# A minibinder for corrinoid adenosyltransferase

The surface this binder covers on its target, corrinoid adenosyltransferase, consists mostly of loops and mixes charged side chains with aromatic ones. The binder is a helical protein of 71 residues.

Target sequence: MRGLIQIYTGNGKGKSTASYGLALRASGRGLKTMIIQFLKQGNCYGEHFAIEKIENIDIKSFGQPKFINFKNPAPEDIKLANDAFDFSKKIIGEGKYDIVILDEINIAVHYNLIKVENVIEMLKNKPENVEVVLTGRSAPKELIEIADLVSEIHEIKHPYQKGINAREGIEY

Starting binder: SRLARIIKAQIRVLNYLLSSGESNVHKMLMEAKRLQRGEYSEKEAKKIAAEMKENIMKMFGISIEEEVRKQ

Here is the predicted structure of the unmutated complex.
């Protein structure tokens, strides 16, 4: 099966969730997915707990407890983003997963934590049978250009005007 | 106080962003709640709140100053 390059981007809700739904569908057909979360601390989100129960989906998070200052990123934040990217290159190159989801990598590239040229090189050299999915707002134009399928989620209406806070299990 | 109003606006905005699927802001929301609970010195709290305000503006184009006025 020929693997494609997919991007989920935009300012609306559903980017990461759509990619996780793809992994869920694929697991039902015996396909293996690795989810690599950029800029996220593990065990803070409901998907981590759910994935423990799903045989064909693995997840690994790269991030610190402290939030990143994207105006002046700390050296350790830059290192962690590149550690996640190095891990991504290893996992993709080994060809043991049918799908590899690079969750929030678009932001890491957009703010220059990871060089876009390195991501392009990895994608061009990926094994032919590995599907790679990149998620996050502000997808770089260079990545959009080489992708086979790009989906942009737009916010149309939001409950914020009604003062509703983020809800555990639904938003995180 | 002005700092307290800023922190309240930041919590509102971060809840909005988290509800919009920007799950990577969860850490900022937890930090803003610690600020609101008084877990930092005033000097540290002002520094953290200022960094958070800049980050929200850079990442999402949302002005915390404008959000304070909506309260």
């Amino acid at each position: 099966m020929r693997g494609l390059i997919q991007i989920y981007t935009g300012n609306g809700k559903g980017k990461s969730t759509a990619s996780y739904g793809l992994a869920l569908r694929a697991s039902g057909r015996g396909l293996k997915t690795m989810i690599i979360q950029f800029l996220k601390q593990g065990n803070c989100y409901g998907e981590h707990f759910a994935i423990e129960k799903i045989e064909n989906i693995d997840i690994k998070s790269f991030g610190q407890p402290k939030f990143i200052n994207f105006k002046n990123p700390a050296p350790e934040d830059i290192k962690l983003a590149n550690d996640a990217f190095d891990f991504s290159k290893k996992i993709i190159g080994e060809g043991k997963y049918d799908i590899v989801i690079l969750d929030e990598i678009n932001i890491a590239v957009h703010y220059n934590l990871i060089k876009v040229e390195n991501v392009i090189e990895m994608l061009k050299n990926k094994p032919e049978n590995v599907e790679v999915v990149l998620t996050g707002r502000s997808a770089p134009k260079e990545l959009i250009e080489i992708a086979d399928l790009v989906s942009e989620i737009h916010e149309i209406k939001h409950p914020y005007q009604k003062g509703i806070n983020a809800r555990e299990g639904i938003e995180y | 106080s002005r700092l307290a109003r800023i922190i309240k606006a930041q919590i509102r905005v971060l809840n909005y962003l988290l509800s919009s699927g920007e799950s990577n802001v969860h850490k900022m929301l937890m930090e803003a709640k610690r600020l609101q609970r008084g877990e930092y010195s005033e000097k540290e709290a002002k520094k953290i709140a200022a960094e958070m305000k800049e980050n929200i503006m850079k990442m999402f184009g949302i002005s915390i100053e404008e959000e304070v006025r909506k309260q």

All structures here are predicted, and every effect on binding is computed from them rather than measured.

At the start, the binder's first helix lies along the target's Glu155, His158, Tyr160 and Asn165. The following loop reaches target Lys15 and Arg137, while the second and third helices meet the target loop carrying Phe67 and Phe70. Each candidate is made from the working design, the best so far, and compared with it.

Candidate 1. The Lys58→Gln variant is set against the starting design, and its predicted binding is about equal. In the binder's third helix, lysine rests against target Phe70, Lys71 and Tyr111. Glutamine stops packing on Tyr111 but hydrogen-bonds to the Lys71 backbone, and binder Glu54 gains a salt bridge to Lys71. The positive charge at position 58 appears dispensable. Lysine stays.

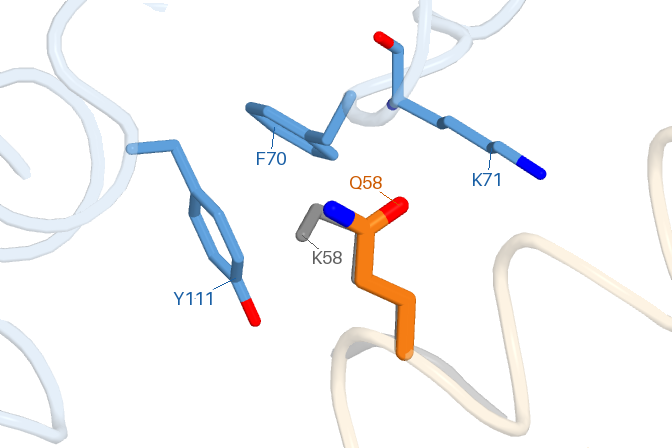
Lys58→Gln beside target Phe70, Lys71 and Tyr111, with the old side chain in gray, the new one in orange and target residues in blue. Each close-up shows one of several predicted models, with close polar atoms joined by dashes; the discussion ignores those that don't recur across predictions.

Candidate 2. If Asn15→His is introduced, binding is expected to stay about the same. Both side chains sit in the first helix, touch target Asn165 and hydrogen-bond to the backbone of target Ala166. Histidine seems simply to take over the same polar role, and it is not adopted.

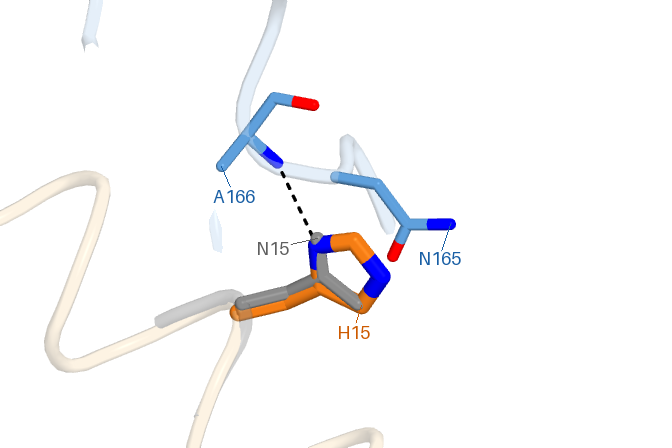
Asn15→His with target Asn165 and Ala166.

Candidate 3. For Leu18→Met together with Ser20→Thr, the prediction is a large gain of affinity. Both lie in the first helix. Methionine keeps leucine's packing on target Ala166 and Tyr172 and also reaches Glu171, plausibly because it is longer and more flexible. Threonine gives up serine's hydrogen bonds to target Lys13, Glu155 and His158 and makes a backbone bond to Lys15.

Neighboring contacts shift too. Binder Ser19 now bonds to target His158, binder Glu22 trades its salt bridge with target Lys15 for packing on Ile107, and binder Ser23 exchanges bonds to target Lys40 and Tyr45 for one to the Leu39 backbone. Neither replacement can be credited alone. Both enter the working design.

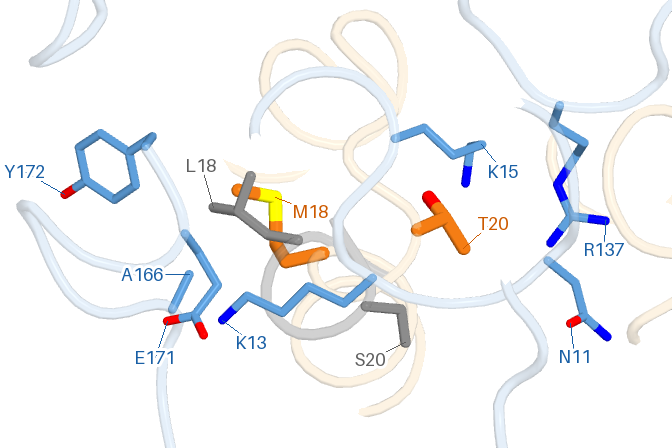
Leu18→Met and Ser20→Thr among target Lys13, Lys15, Ala166, Glu171 and Tyr172.

Candidate 4. Given Gly21→Phe, the binder is predicted to bind far worse. The glycine, in the loop after the first helix, only grazes target Glu104. The variant yields no reliable placement on the target, so its contacts cannot be read. The loop may need glycine's backbone freedom or lack room for a ring. Glycine stays.

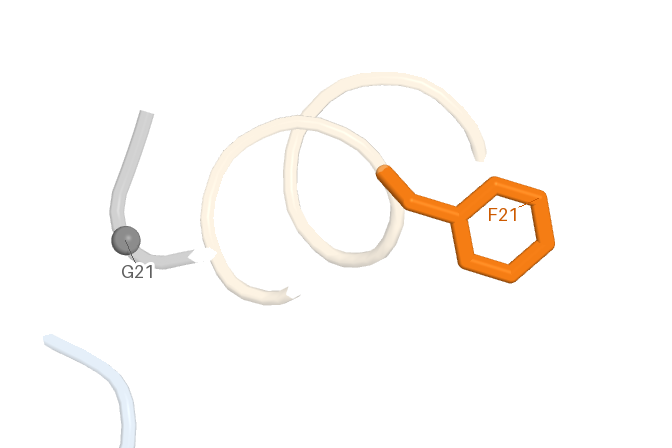
Gly21→Phe laid onto the earlier design's pose, with no target residue near enough to draw.

Candidate 5. The modelled interaction of the Glu22→Tyr variant loses a great deal of strength. From the same loop, glutamate packs on target Ile107 and Arg137 and forms a salt bridge with the arginine, although it also lies near the like-charged target Glu104. Tyrosine retains only the Ile107 contact. Losing the hold on Arg137 is the likely cost, and the replacement is dropped.

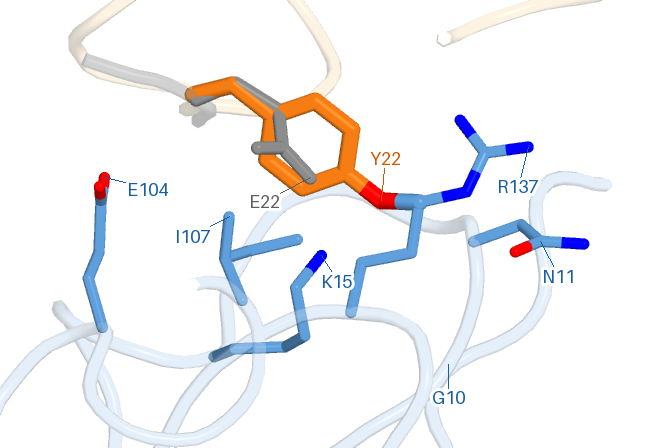
Glu22→Tyr near target Lys15, Glu104, Ile107 and Arg137.

Candidate 6. Set against the working design, the Glu22→Arg variant has inferior predicted binding. Arginine still touches target Arg137, but the salt bridge gives way to a positive charge close to both Arg137 and Lys15. Binder Ser23 also loses its hydrogen bonds to target Glu104. Together with the tyrosine result, this suggests the site prefers a negative charge. Glu22 stays.

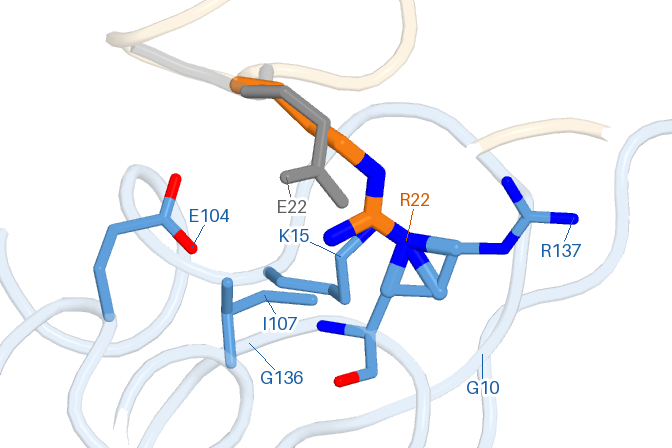
Glu22→Arg near target Lys15, Glu104 and Arg137.

Candidate 7. If Ser19→Asp is introduced, computed binding hardly changes. Aspartate keeps this first-helix position's hydrogen bonds to target Lys13 and His158, packs on both and adds a salt bridge to Lys13. It also sits near target Glu171, where repulsion may cancel the benefit. Elsewhere, the backbone of binder Met59 bonds to target Tyr111, and binder Glu22 is no longer close to target Glu104. Serine is retained.

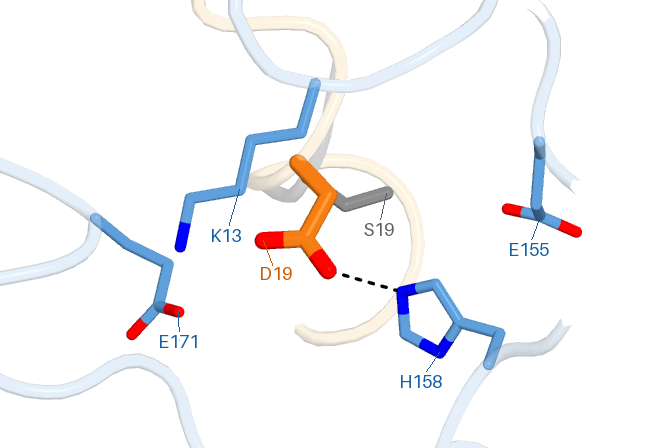
Ser19→Asp with target Lys13, Glu155, His158 and Glu171.

Candidate 8. For Ser63→Asp, the prediction is a gain of affinity. In the loop after the third helix, neither side chain makes lasting contact with the target. The changes around binder Met59 and Glu22 seen in candidate 7 recur, but there they brought no gain, so the contacts do not explain this result. Asp63 joins the working design.

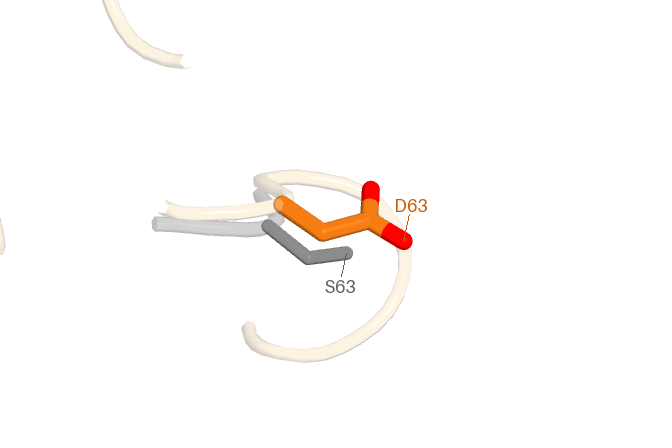
Ser63→Asp, with no target residue near enough to draw.

Candidate 9. Given both Arg12→Tyr and Glu54→Ala, the binder is expected to bind much worse. Arginine, in the first helix, packs against and hydrogen-bonds to target Tyr160, whereas tyrosine touches Gly163 instead. In the third helix, glutamate and alanine alike only brush target Lys71. Binder Ser23 loses a bond to target Glu104, and binder Met59 loses its backbone bonds to target Tyr111 and Arg137. The lost Tyr160 contact is a plausible cause, but the replacements are not separated. Neither is kept.

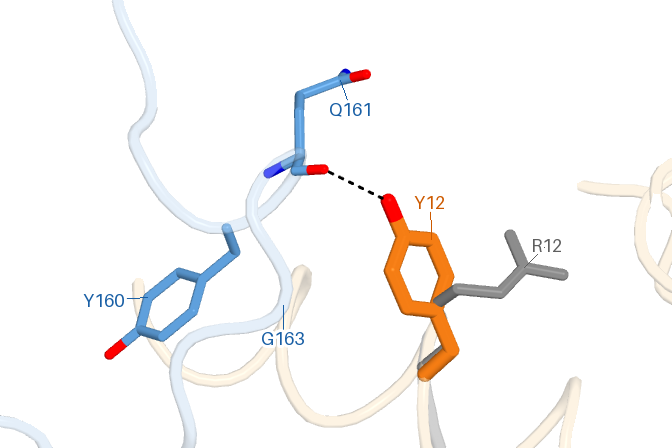
Arg12→Tyr with target Tyr160, Gln161 and Gly163.

Candidate 10. The Met28→Gly variant loses much of the working design's predicted binding strength. Methionine, in the second helix, lies against target Phe67; with glycine, the complex cannot be modelled with confidence. Glycine offers no side chain to cover the ring and tends to destabilize helices, and either effect could contribute. Met28 stays.

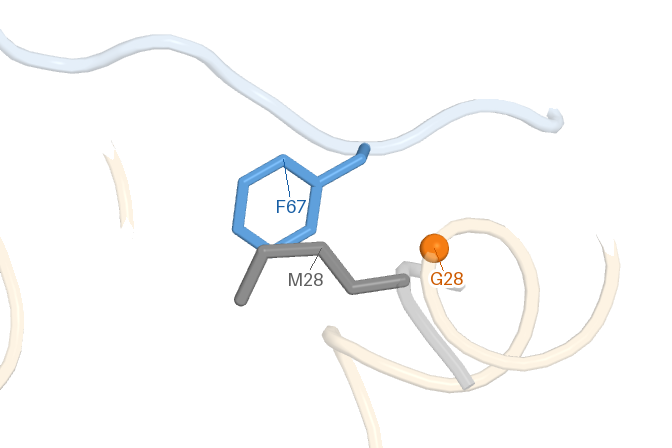
Met28→Gly beside target Phe67.

Candidate 11. The Glu54→Asp variant is indistinguishable from the working design in predicted binding. The shorter aspartate forms a salt bridge with target Lys71, which glutamate scarcely reaches in the working design. Such ion pairs often contribute little when water competes for both charges, which may apply here. The replacement is not adopted.

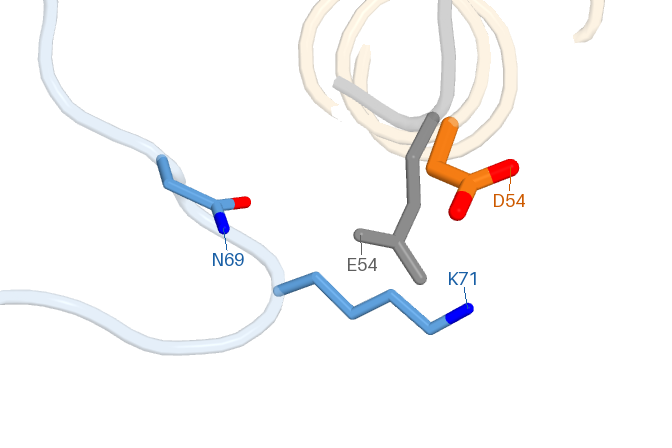
Glu54→Asp with target Asn69 and Lys71.

Candidate 12. If Met18→Leu and Glu54→Tyr are introduced together, binding is predicted to weaken sharply. Leucine keeps contact with target Ala166 and Glu171 but loses Tyr172, while tyrosine settles against target Lys71. Binder Glu51 and Asn55 lose contacts with target Asn69, and binder Lys58 leaves target Phe70. New packing by binder Ile48 on target Phe67 and binder Met59 on target Tyr111 apparently does not compensate. The result fits a preference for Met18, but a disturbed third helix could equally explain it. Both replacements are dropped.

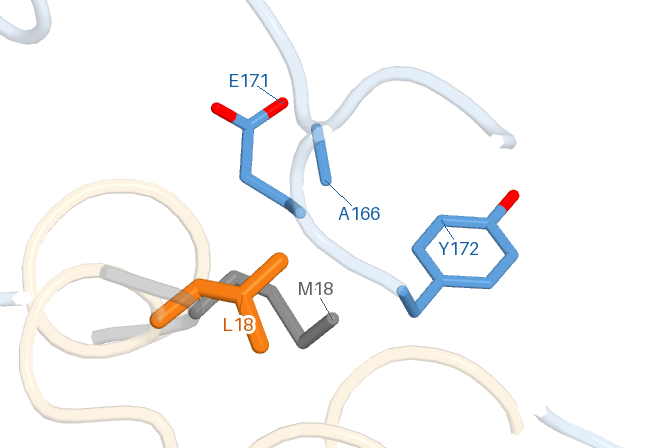
Met18→Leu with target Ala166, Glu171 and Tyr172.

Candidate 13. For Asn15→Thr, the prediction is essentially no change in affinity. Threonine still touches target Asn165 but lacks asparagine's hydrogen bonds to it and to the Ala166 backbone. Binder Ser19 gains bonds to target Lys13 and Glu155, while binder Glu51 loses one to target Asn69. With histidine also tolerated, position 15 looks permissive toward polar residues. Asparagine stays.

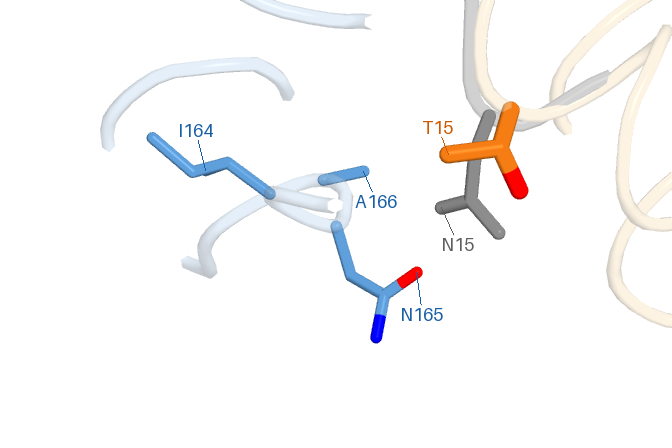
Asn15→Thr with target Ile164, Asn165 and Ala166.

Candidate 14. Given Met18→Lys and Ser23→Phe, the binder is expected to bind worse. Lysine abandons methionine's packing on target Ala166, Glu171 and Tyr172 and only skims Asn165. In the second helix, phenylalanine presses against target Leu39 and Glu104 without serine's hydrogen bonds to them. Binder Arg12 also keeps only a backbone bond to target Tyr160. Charge in a packing site and bulk in a polar one could each be costly, and neither replacement is carried forward.

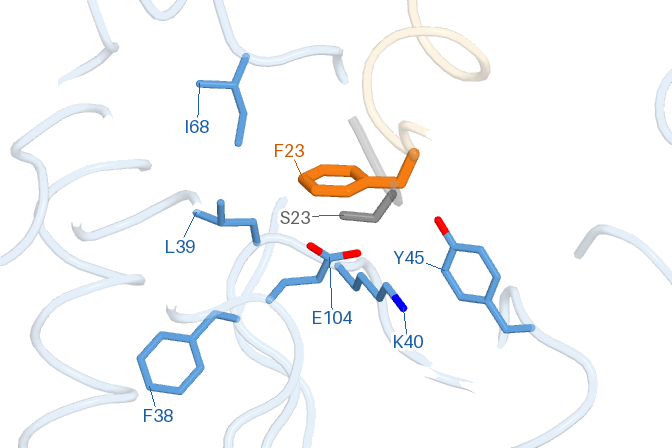
Ser23→Phe with target Leu39, Lys40, Tyr45 and Glu104.

Candidate 15. The modelled interaction of the Lys58→Tyr variant gains strength over the working design. Tyrosine meets the same target residues as lysine: Phe70, Lys71 and Tyr111. Binder Met59 now also packs on Tyr111, and binder Ser19 gains a backbone bond to target Lys13. Since glutamine removed the charge without benefit, the gain more likely comes from a broad ring fitting against aromatic neighbors. Tyr58 is kept.

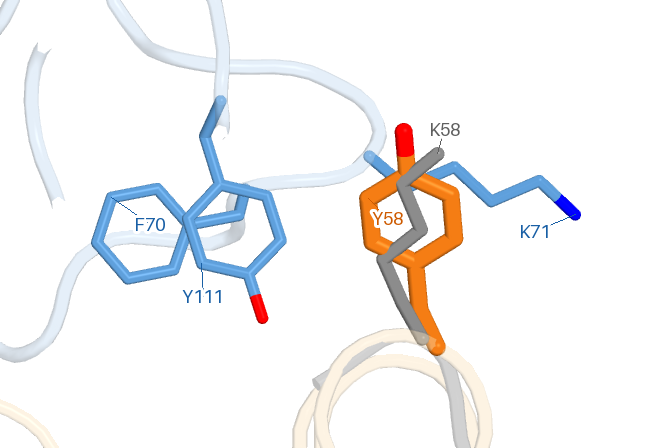
Lys58→Tyr with target Phe70, Lys71 and Tyr111.

The best design overall carries Leu18→Met, Ser20→Thr, Lys58→Tyr and Ser63→Asp. Its interface is modelled with confidence, and its predicted binding is far better than that of the starting design.

Final binder: SRLARIIKAQIRVLNYLMSTGESNVHKMLMEAKRLQRGEYSEKEAKKIAAEMKENIMYMFGIDIEEEVRKQ

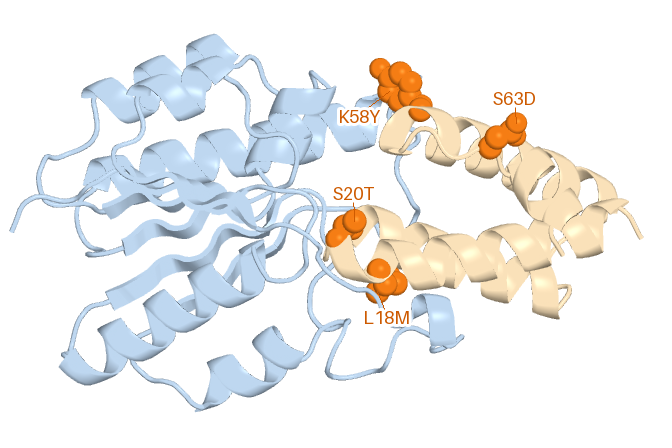
The final complex, with the target in pale blue, the binder in pale orange and side chains that differ from the start as orange spheres.

Against this target, the predictions favor nonpolar cover for its aromatic residues: binder Met28 on target Phe67, and binder Tyr58 and Met59 against target Phe70 and Tyr111. They also favor glycine at binder position 21 and an acidic side chain at 22, facing target Arg137. Asp63 is preferred to serine for reasons the contacts do not show.

Other preferences rest on paired replacements and are less certain: binder Met18 over target Ala166, Glu171 and Tyr172, along with Thr20; binder Arg12 against target Tyr160; and a small hydrogen-bonding residue at 23 beside target Glu104. Binder positions 15, 19 and 54 accept the similar polar residues tried, and added salt bridges at 19 and 54 bring no predicted gain. The predictions argue most clearly against a bulky ring at 21, tyrosine or a positive charge at 22, and removal of the side chain at 28.